Researcher: The target is a BrnT family toxin.

Target sequence: MINFDWDHGNSAKCEKHGLTRVQIEAMFRAGLHVAPDPEHSSIAEQRFVAIGMTPEGRPAFIAFCWRDGKIRPISARYMHAREVVRYAETFPEIRSRPDH

Starting minibinder: MRERERRRALGRQFMQAVTRIFYPDYSEEEVEAAWAALEALKRDHPEEYQEALDRWRRFKTGKDGDLEAALKASLAYWNQ

A model of the two together, with the target as the first chain:
């Protein structure tokens, strides 16, 4: 079971770039590639970055931490169209069909 | 011994570049530098690049996957 830690602060930051809480939660349930983010972590809070797909099929990035057994999303944004091409060239195994 | 340390350093460079690319509030300068570093790894160290890419793909959460388990495995890998 995946549990999320939302409050007013992180909700506003995550939705600032156009993703909703529902979309972010759906991405975690559908599956994400995850990695630790030591540059933005502290002793008190381990942060991670993730990439996945919204239910609408749009790739997006999420920064989050794991706190008290819950996921706390910190920030999120869509991948821009020109990033999609560069991403697909770098990671061909998860490539969408950018030209069709 | 020296080869093993070099391979670990290249794996760390890969992960640093990937995590910087994925950070939602990145600066354009940092993202471009991260892409350039990743492309250089692919060009100059293709075997180590492919190994790091394959390991990164293992840390995908799935429909059946326990997210906590995936996060713990990713942290354990990064600390090696």

Modeller: All structures and binding effects here are computed predictions, not laboratory measurements.

Researcher: Say we engineer Tyr23→Ser and Trp56→Leu into the binder. Gain, loss, or no real change?

Modeller: A predicted gain, so this becomes the working design. In a binder loop, Tyr23 lies against target His40 and Ala63, whereas Ser23 meets target Val49. In helix 3, Leu56 keeps target Phe91 but gives up His33, Ile51 and Ile94. Binder Thr19 and Ile21 gain hydrogen bonds to target Pro36 and Tyr87, respectively. Smaller side chains may let helix 1 settle differently, though neither substitution can be credited alone.

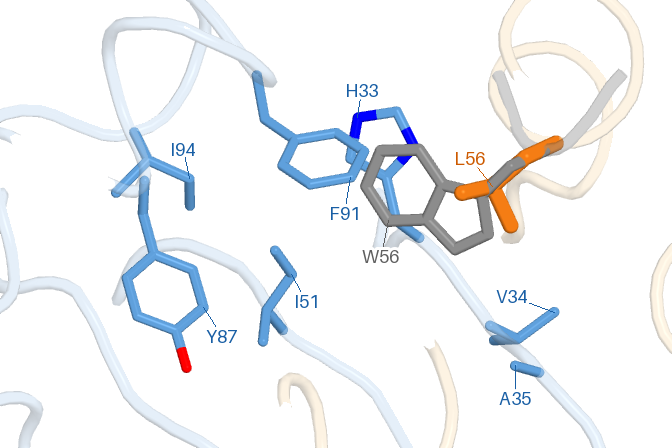
Trp56→Leu, with the old side chain gray, the new one orange, and target residues including His33, Ile51 and Phe91 blue. Dashes in these pictures mark polar contacts in a single prediction; the text counts only contacts that most of the models share.

Researcher: Is Ser23→Asn tolerated without loss of affinity?

Modeller: No, predicted affinity falls, so serine stays. Asparagine keeps target Val49 and adds hydrogen bonds to target Asp37 and His40, but the new bonds from binder Thr19 and Ile21 disappear. Serine may suit this loop because it leaves helix 1 undisturbed.

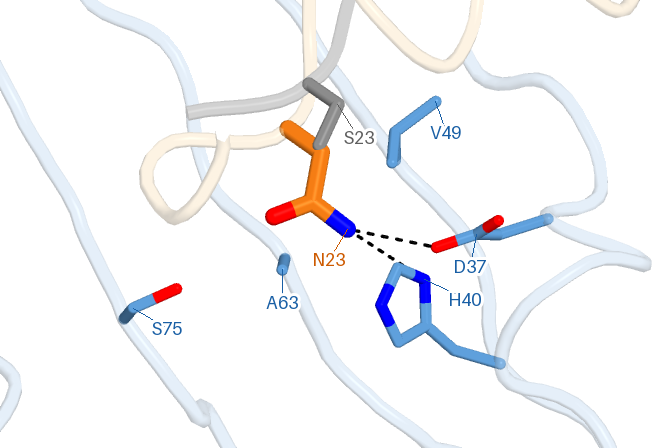
Ser23→Asn near target Asp37, His40 and Val49.

Researcher: Explain briefly how Trp35→Tyr changes binding.

Modeller: It sharply erodes predicted binding. In helix 2, tryptophan rests against target Arg86 and Tyr87. Tyrosine keeps Arg86 but trades Tyr87 for target Arg82 and Glu83, hydrogen-bonding to the latter. That bond apparently cannot replace the broad indole ring.

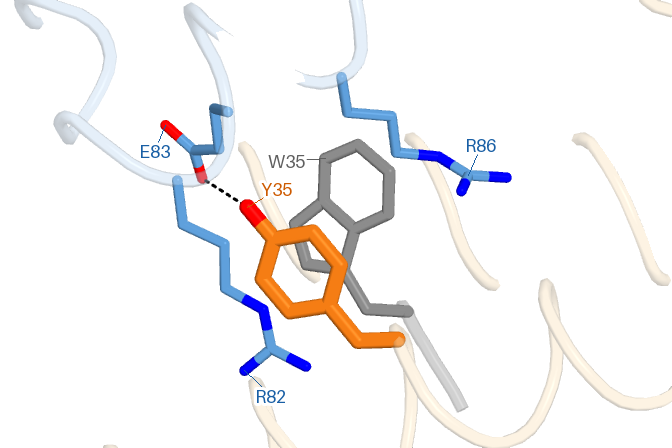
Trp35→Tyr near target Arg82, Glu83 and Arg86, with the old binder laid onto the new pose.

Researcher: What are Glu32→Ser and Ser74→Gln likely to do to binding?

Modeller: Likely nothing, by the prediction, and neither is kept. Helix 2 loses the salt bridge from Glu32 to target Arg86. In helix 4, Ser74 only grazes the target, while Gln74 hydrogen-bonds to the backbone of target Val34. Binder Phe59 loses its own bond there, so gains and losses may cancel.

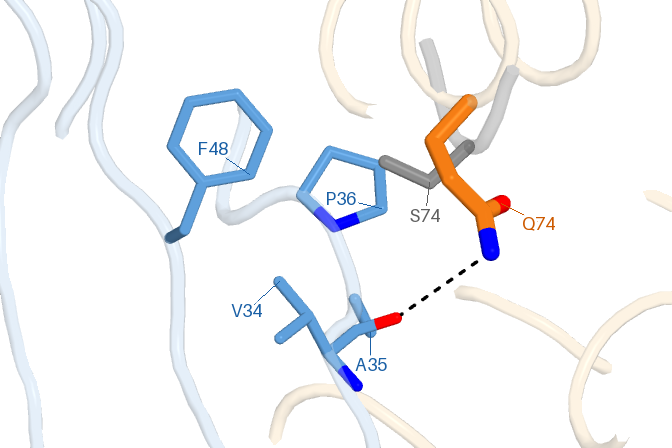
Ser74→Gln near target Val34, Pro36 and Phe48.

Researcher: Suppose someone swaps in Trp35→Phe and Lys72→Ser. Is that an upgrade?

Modeller: No, a large predicted downgrade. Phenylalanine still touches target Arg86 and Tyr87, and position 72 in helix 4 loses only a glancing contact with target Trp66. Those local changes explain little, although binder Thr19 also loses its hydrogen bond and Phe22 some packing.

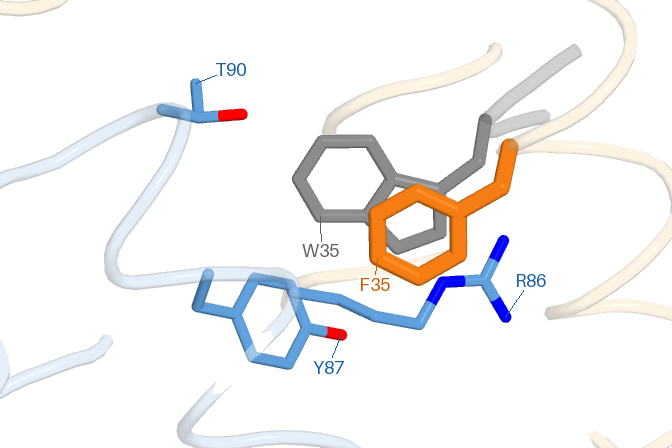
Trp35→Phe near target Arg86, Tyr87 and Thr90.

Researcher: Say we introduce Phe22→Ile and Lys63→Met. Gain, loss, or neither?

Modeller: No real change is predicted, so the working design stands. In helix 1, isoleucine covers less of the target than phenylalanine but retains its Val49, Ile51 and Phe91, perhaps the hydrophobic contacts that matter most. Binder loop position 63 loses a backbone hydrogen bond to target Arg29, while binder Arg57 gains one to target Glu89.

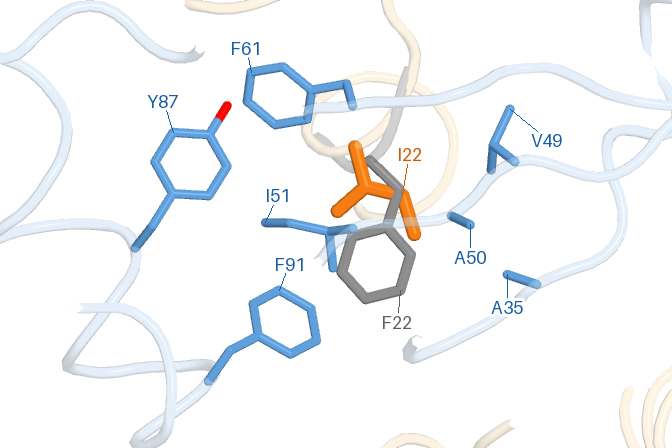
Phe22→Ile near target Val49, Ile51 and Phe91.

Researcher: Are Pro24→Leu and Asp25→Asn tolerated?

Modeller: No, modelled affinity is lost. The binder's loop proline nestles against target strand residues Phe61 to Ala63 and Ser75 to Arg77; leucine loses Ile62 and Ala63. Asn25 touches target His40 instead of hydrogen-bonding to Ser75. Proline's compact, rigid ring, aspartate's bond, or both may be needed.

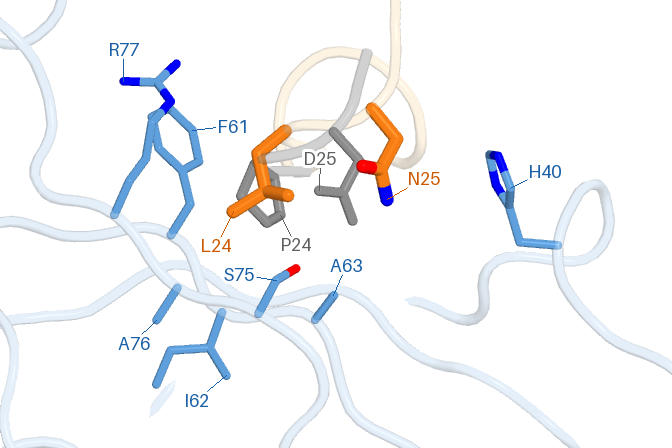
Pro24→Leu and Asp25→Asn near target His40, Phe61, Ser75 and Arg77.

Researcher: How do Trp35→Phe and Leu71→Ile change binding?

Modeller: They greatly weaken it in the prediction. Phe35 retains target Arg86 and Tyr87 and adds Thr90. In helix 4, Ile71 keeps target Phe48 and Trp66 but loses Val34 and Phe64, possibly because it branches nearer the backbone. The blame cannot be divided, though replacing Trp35 again accompanies a large loss.

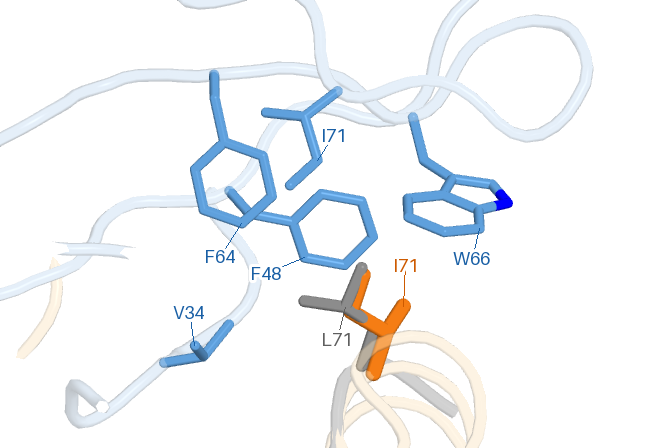
Leu71→Ile near target Val34, Phe48, Phe64 and Trp66.

Researcher: What's Arg55→Ala likely to do?

Modeller: It is expected to enhance binding, and it joins the working design. Neither side chain at this helix 3 position steadily touches the target, and binder Tyr26 and Trp78 each lose a contact, so the interface doesn't explain the gain. Alanine's preference for helices might contribute.

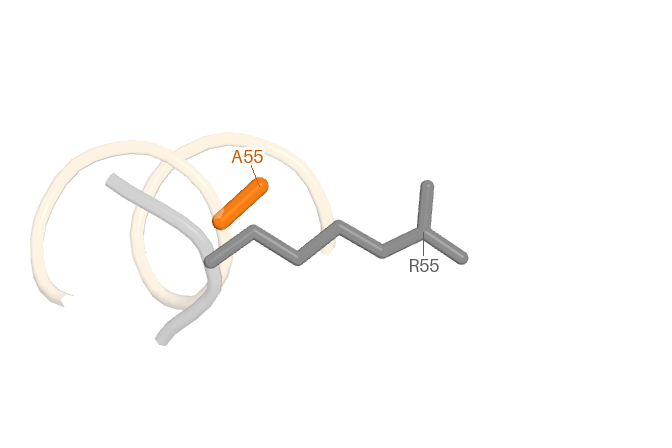
Arg55→Ala, with no target residue close enough to draw.

Researcher: Would swapping in Val18→Pro be an upgrade?

Modeller: No, a steep downgrade in computed binding. Valine only brushes target Ala35, and proline only brushes target Tyr87, but the pose shifts and binder Thr19 and Ile21 lose their hydrogen bonds. Proline lacks the backbone hydrogen a helix relies on, so it probably distorts helix 1.

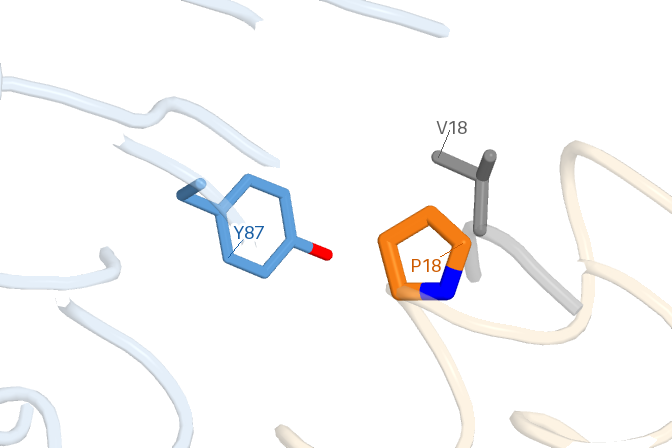
Val18→Pro near target Tyr87, with the old binder laid onto the new pose.

Researcher: Say we build in Ile21→Phe and Glu68→Phe. Gain, loss, or no change?

Modeller: A large predicted loss. In helix 1, Ile21 both leans on target Tyr87 and bonds to it through the backbone; Phe21 does neither, bonding to target Arg77 instead. In helix 4, Phe68 keeps target Trp66 and adds Ile71. The rearranged helix 1 contacts are a plausible cause, but this round doesn't separate the substitutions.

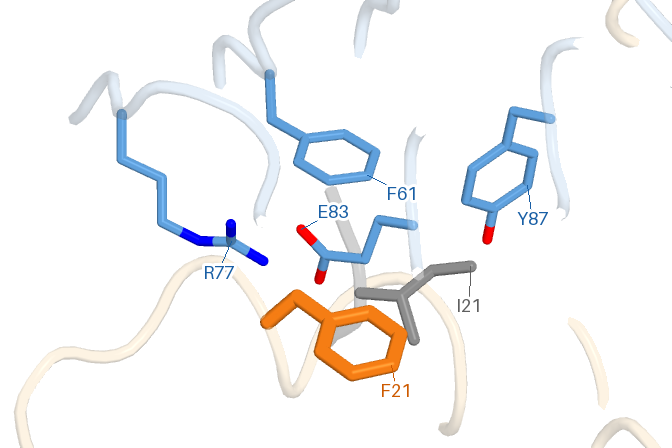
Ile21→Phe near target Arg77 and Tyr87, with the old binder laid onto the new pose.

Researcher: Can the binder take Phe22→Asp and Leu56→Val without losing affinity?

Modeller: No, predicted affinity drops heavily. Asp22 hydrogen-bonds to target Tyr87 but abandons much of the target's nonpolar patch, including Ile51 and Phe91. The shorter Val56 also loses Phe91. Placing a charge against hydrophobic surface is probably costly, as is uncovering that ring.

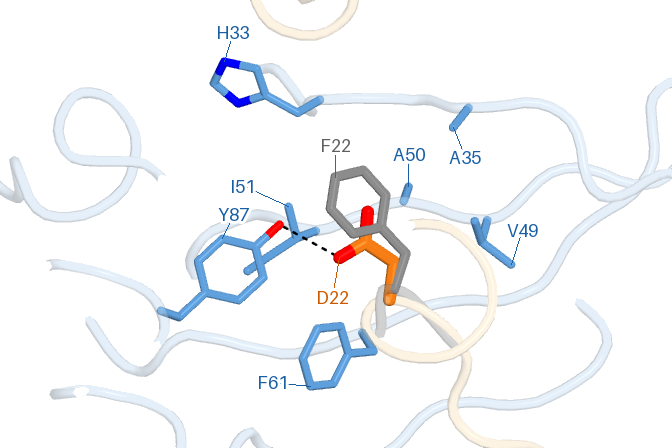
Phe22→Asp near target Val49, Ile51, Phe61 and Tyr87.

Researcher: Briefly, how do Thr19→Ser and Ala70→Val change binding?

Modeller: They boost predicted binding, and both are carried forward. Thr19 bonds to the backbone of target Pro36 and touches Asp37, whereas serine only skims that stretch. In helix 4, Val70 just reaches target Val34, where alanine has no steady contact. Such faint contacts don't account for the gain or show which substitution supplies it.

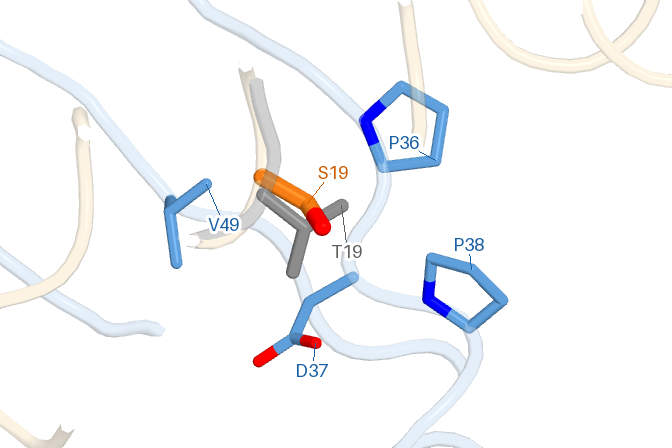
Thr19→Ser near target Pro36, Asp37, Pro38 and Val49.

Researcher: What is Gln13→Glu likely to do?

Modeller: Likely nothing to modelled binding, so glutamine stays. Neither residue at this helix 1 position holds a target contact, and the added charge apparently finds no partner.

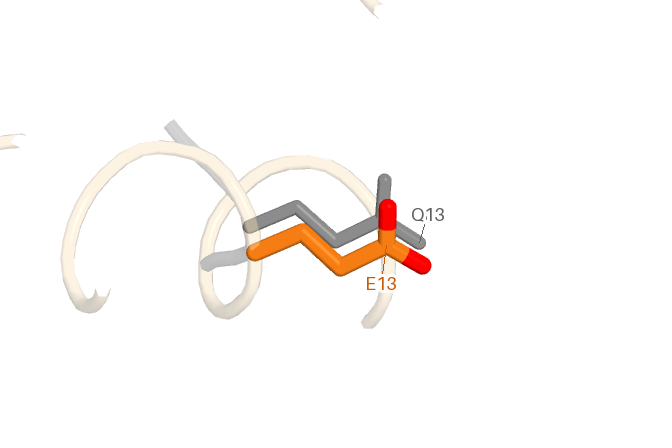
Gln13→Glu, with no target residue close enough to draw.

Researcher: Suppose Leu71→Glu and Leu75→Phe go in. An upgrade?

Modeller: No, a major predicted downgrade. Glu71 loses target Val34 and sits against the target's aromatic Phe48, Phe64 and Trp66. Phe75 keeps leucine's target partners, Pro36, Gln46 and Phe48. Burying a carboxylate seems the likelier problem, though the bulkier ring could contribute.

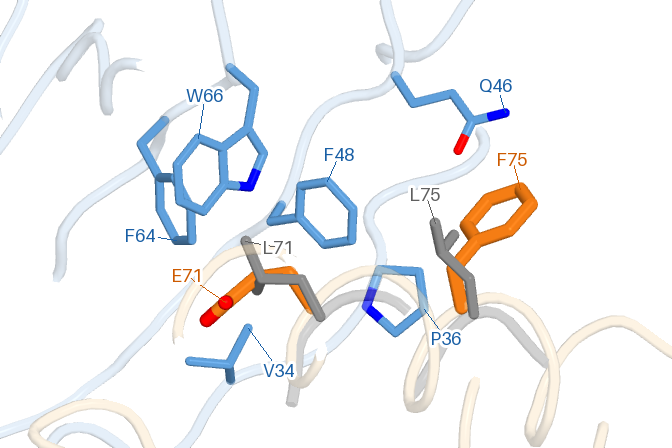
Leu71→Glu and Leu75→Phe near target Pro36, Phe48, Phe64 and Trp66.

Researcher: Say we make Arg58→Lys. Gain, loss, or no real change?

Modeller: No real change in expected binding, and it isn't kept. This helix 3 position stays positive and without steady target contact. Binder Thr61 picks up packing against target Phe28, to no evident benefit.

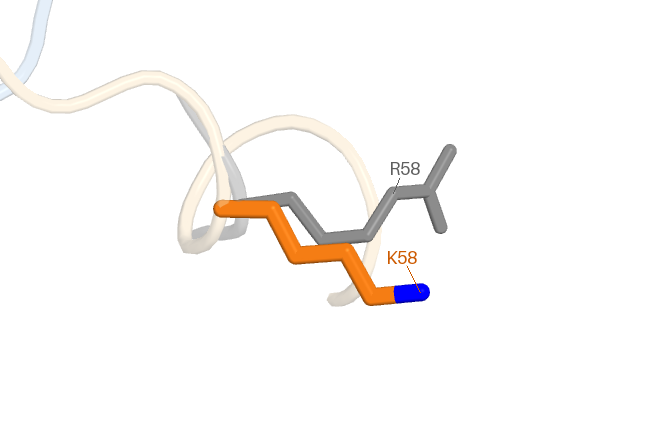
Arg58→Lys, with no target residue close enough to draw.

Researcher: Is Ile21→Thr tolerated without loss of affinity?

Modeller: No, predicted affinity falls steeply. Threonine hydrogen-bonds to target Tyr87 but loses isoleucine's packing there, and its backbone bond switches to target Arg77, as with phenylalanine. Binder Phe22 also leaves target His33, Ala35 and Phe91. Isoleucine's shape and nonpolar character together may keep this end of helix 1 seated.

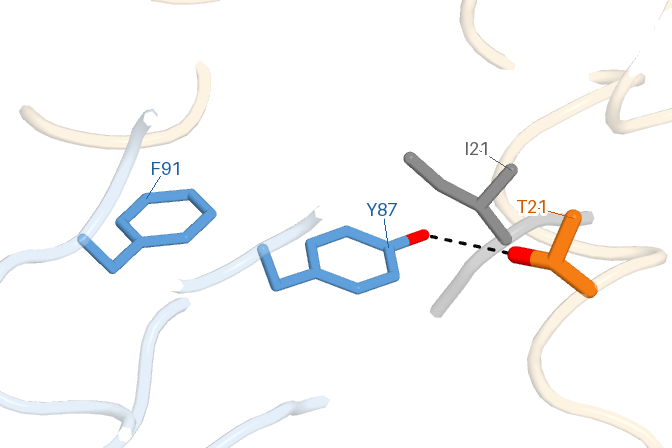
Ile21→Thr near target Tyr87 and Phe91.

Researcher: Which design comes out best overall?

Modeller: The one carrying Thr19→Ser, Tyr23→Ser, Arg55→Ala, Trp56→Leu and Ala70→Val. It is predicted to bind far better than the start, with a confidently modelled interface.

Final sequence: MRERERRRALGRQFMQAVSRIFSPDYSEEEVEAAWAALEALKRDHPEEYQEALDALRRFKTGKDGDLEAVLKASLAYWNQ

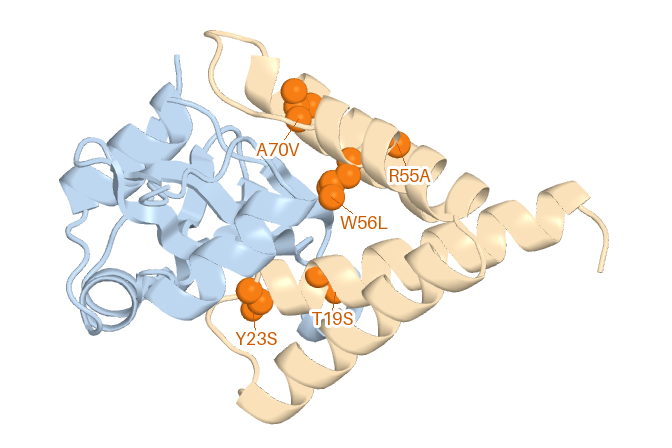
The final complex, with the target pale blue, the binder pale orange, and side chains that differ from the start as orange spheres.

Researcher: What does this target want from a binder?

Modeller: The predictions favor well-fitted hydrophobic contacts. Keep binder Ile21 against target Tyr87, and binder Trp35 across target Arg86 and Tyr87; every design replacing either fares far worse. Binder position 22 suits a nonpolar side chain, phenylalanine or apparently isoleucine, over target Val49, Ile51 and Phe91, with binder Leu56 also covering Phe91. In helix 4, leucine at 71 suits the target's Val34, Phe48, Phe64 and Trp66, with binder Leu75 alongside.

In the binder's loop, they favor a small serine at 23, proline at 24 against the target's strands, and aspartate at 25 bonding to target Ser75. The preferences at binder positions 22, 24, 25, 56, 71 and 75 rest on paired substitutions, so they are less certain. Binder Ala55, and Ser19 with Val70, are favored despite little direct contact.

The predictions argue against proline within helix 1, charges on the hydrophobic patches, and added hydrogen bonds that come at the expense of existing packing.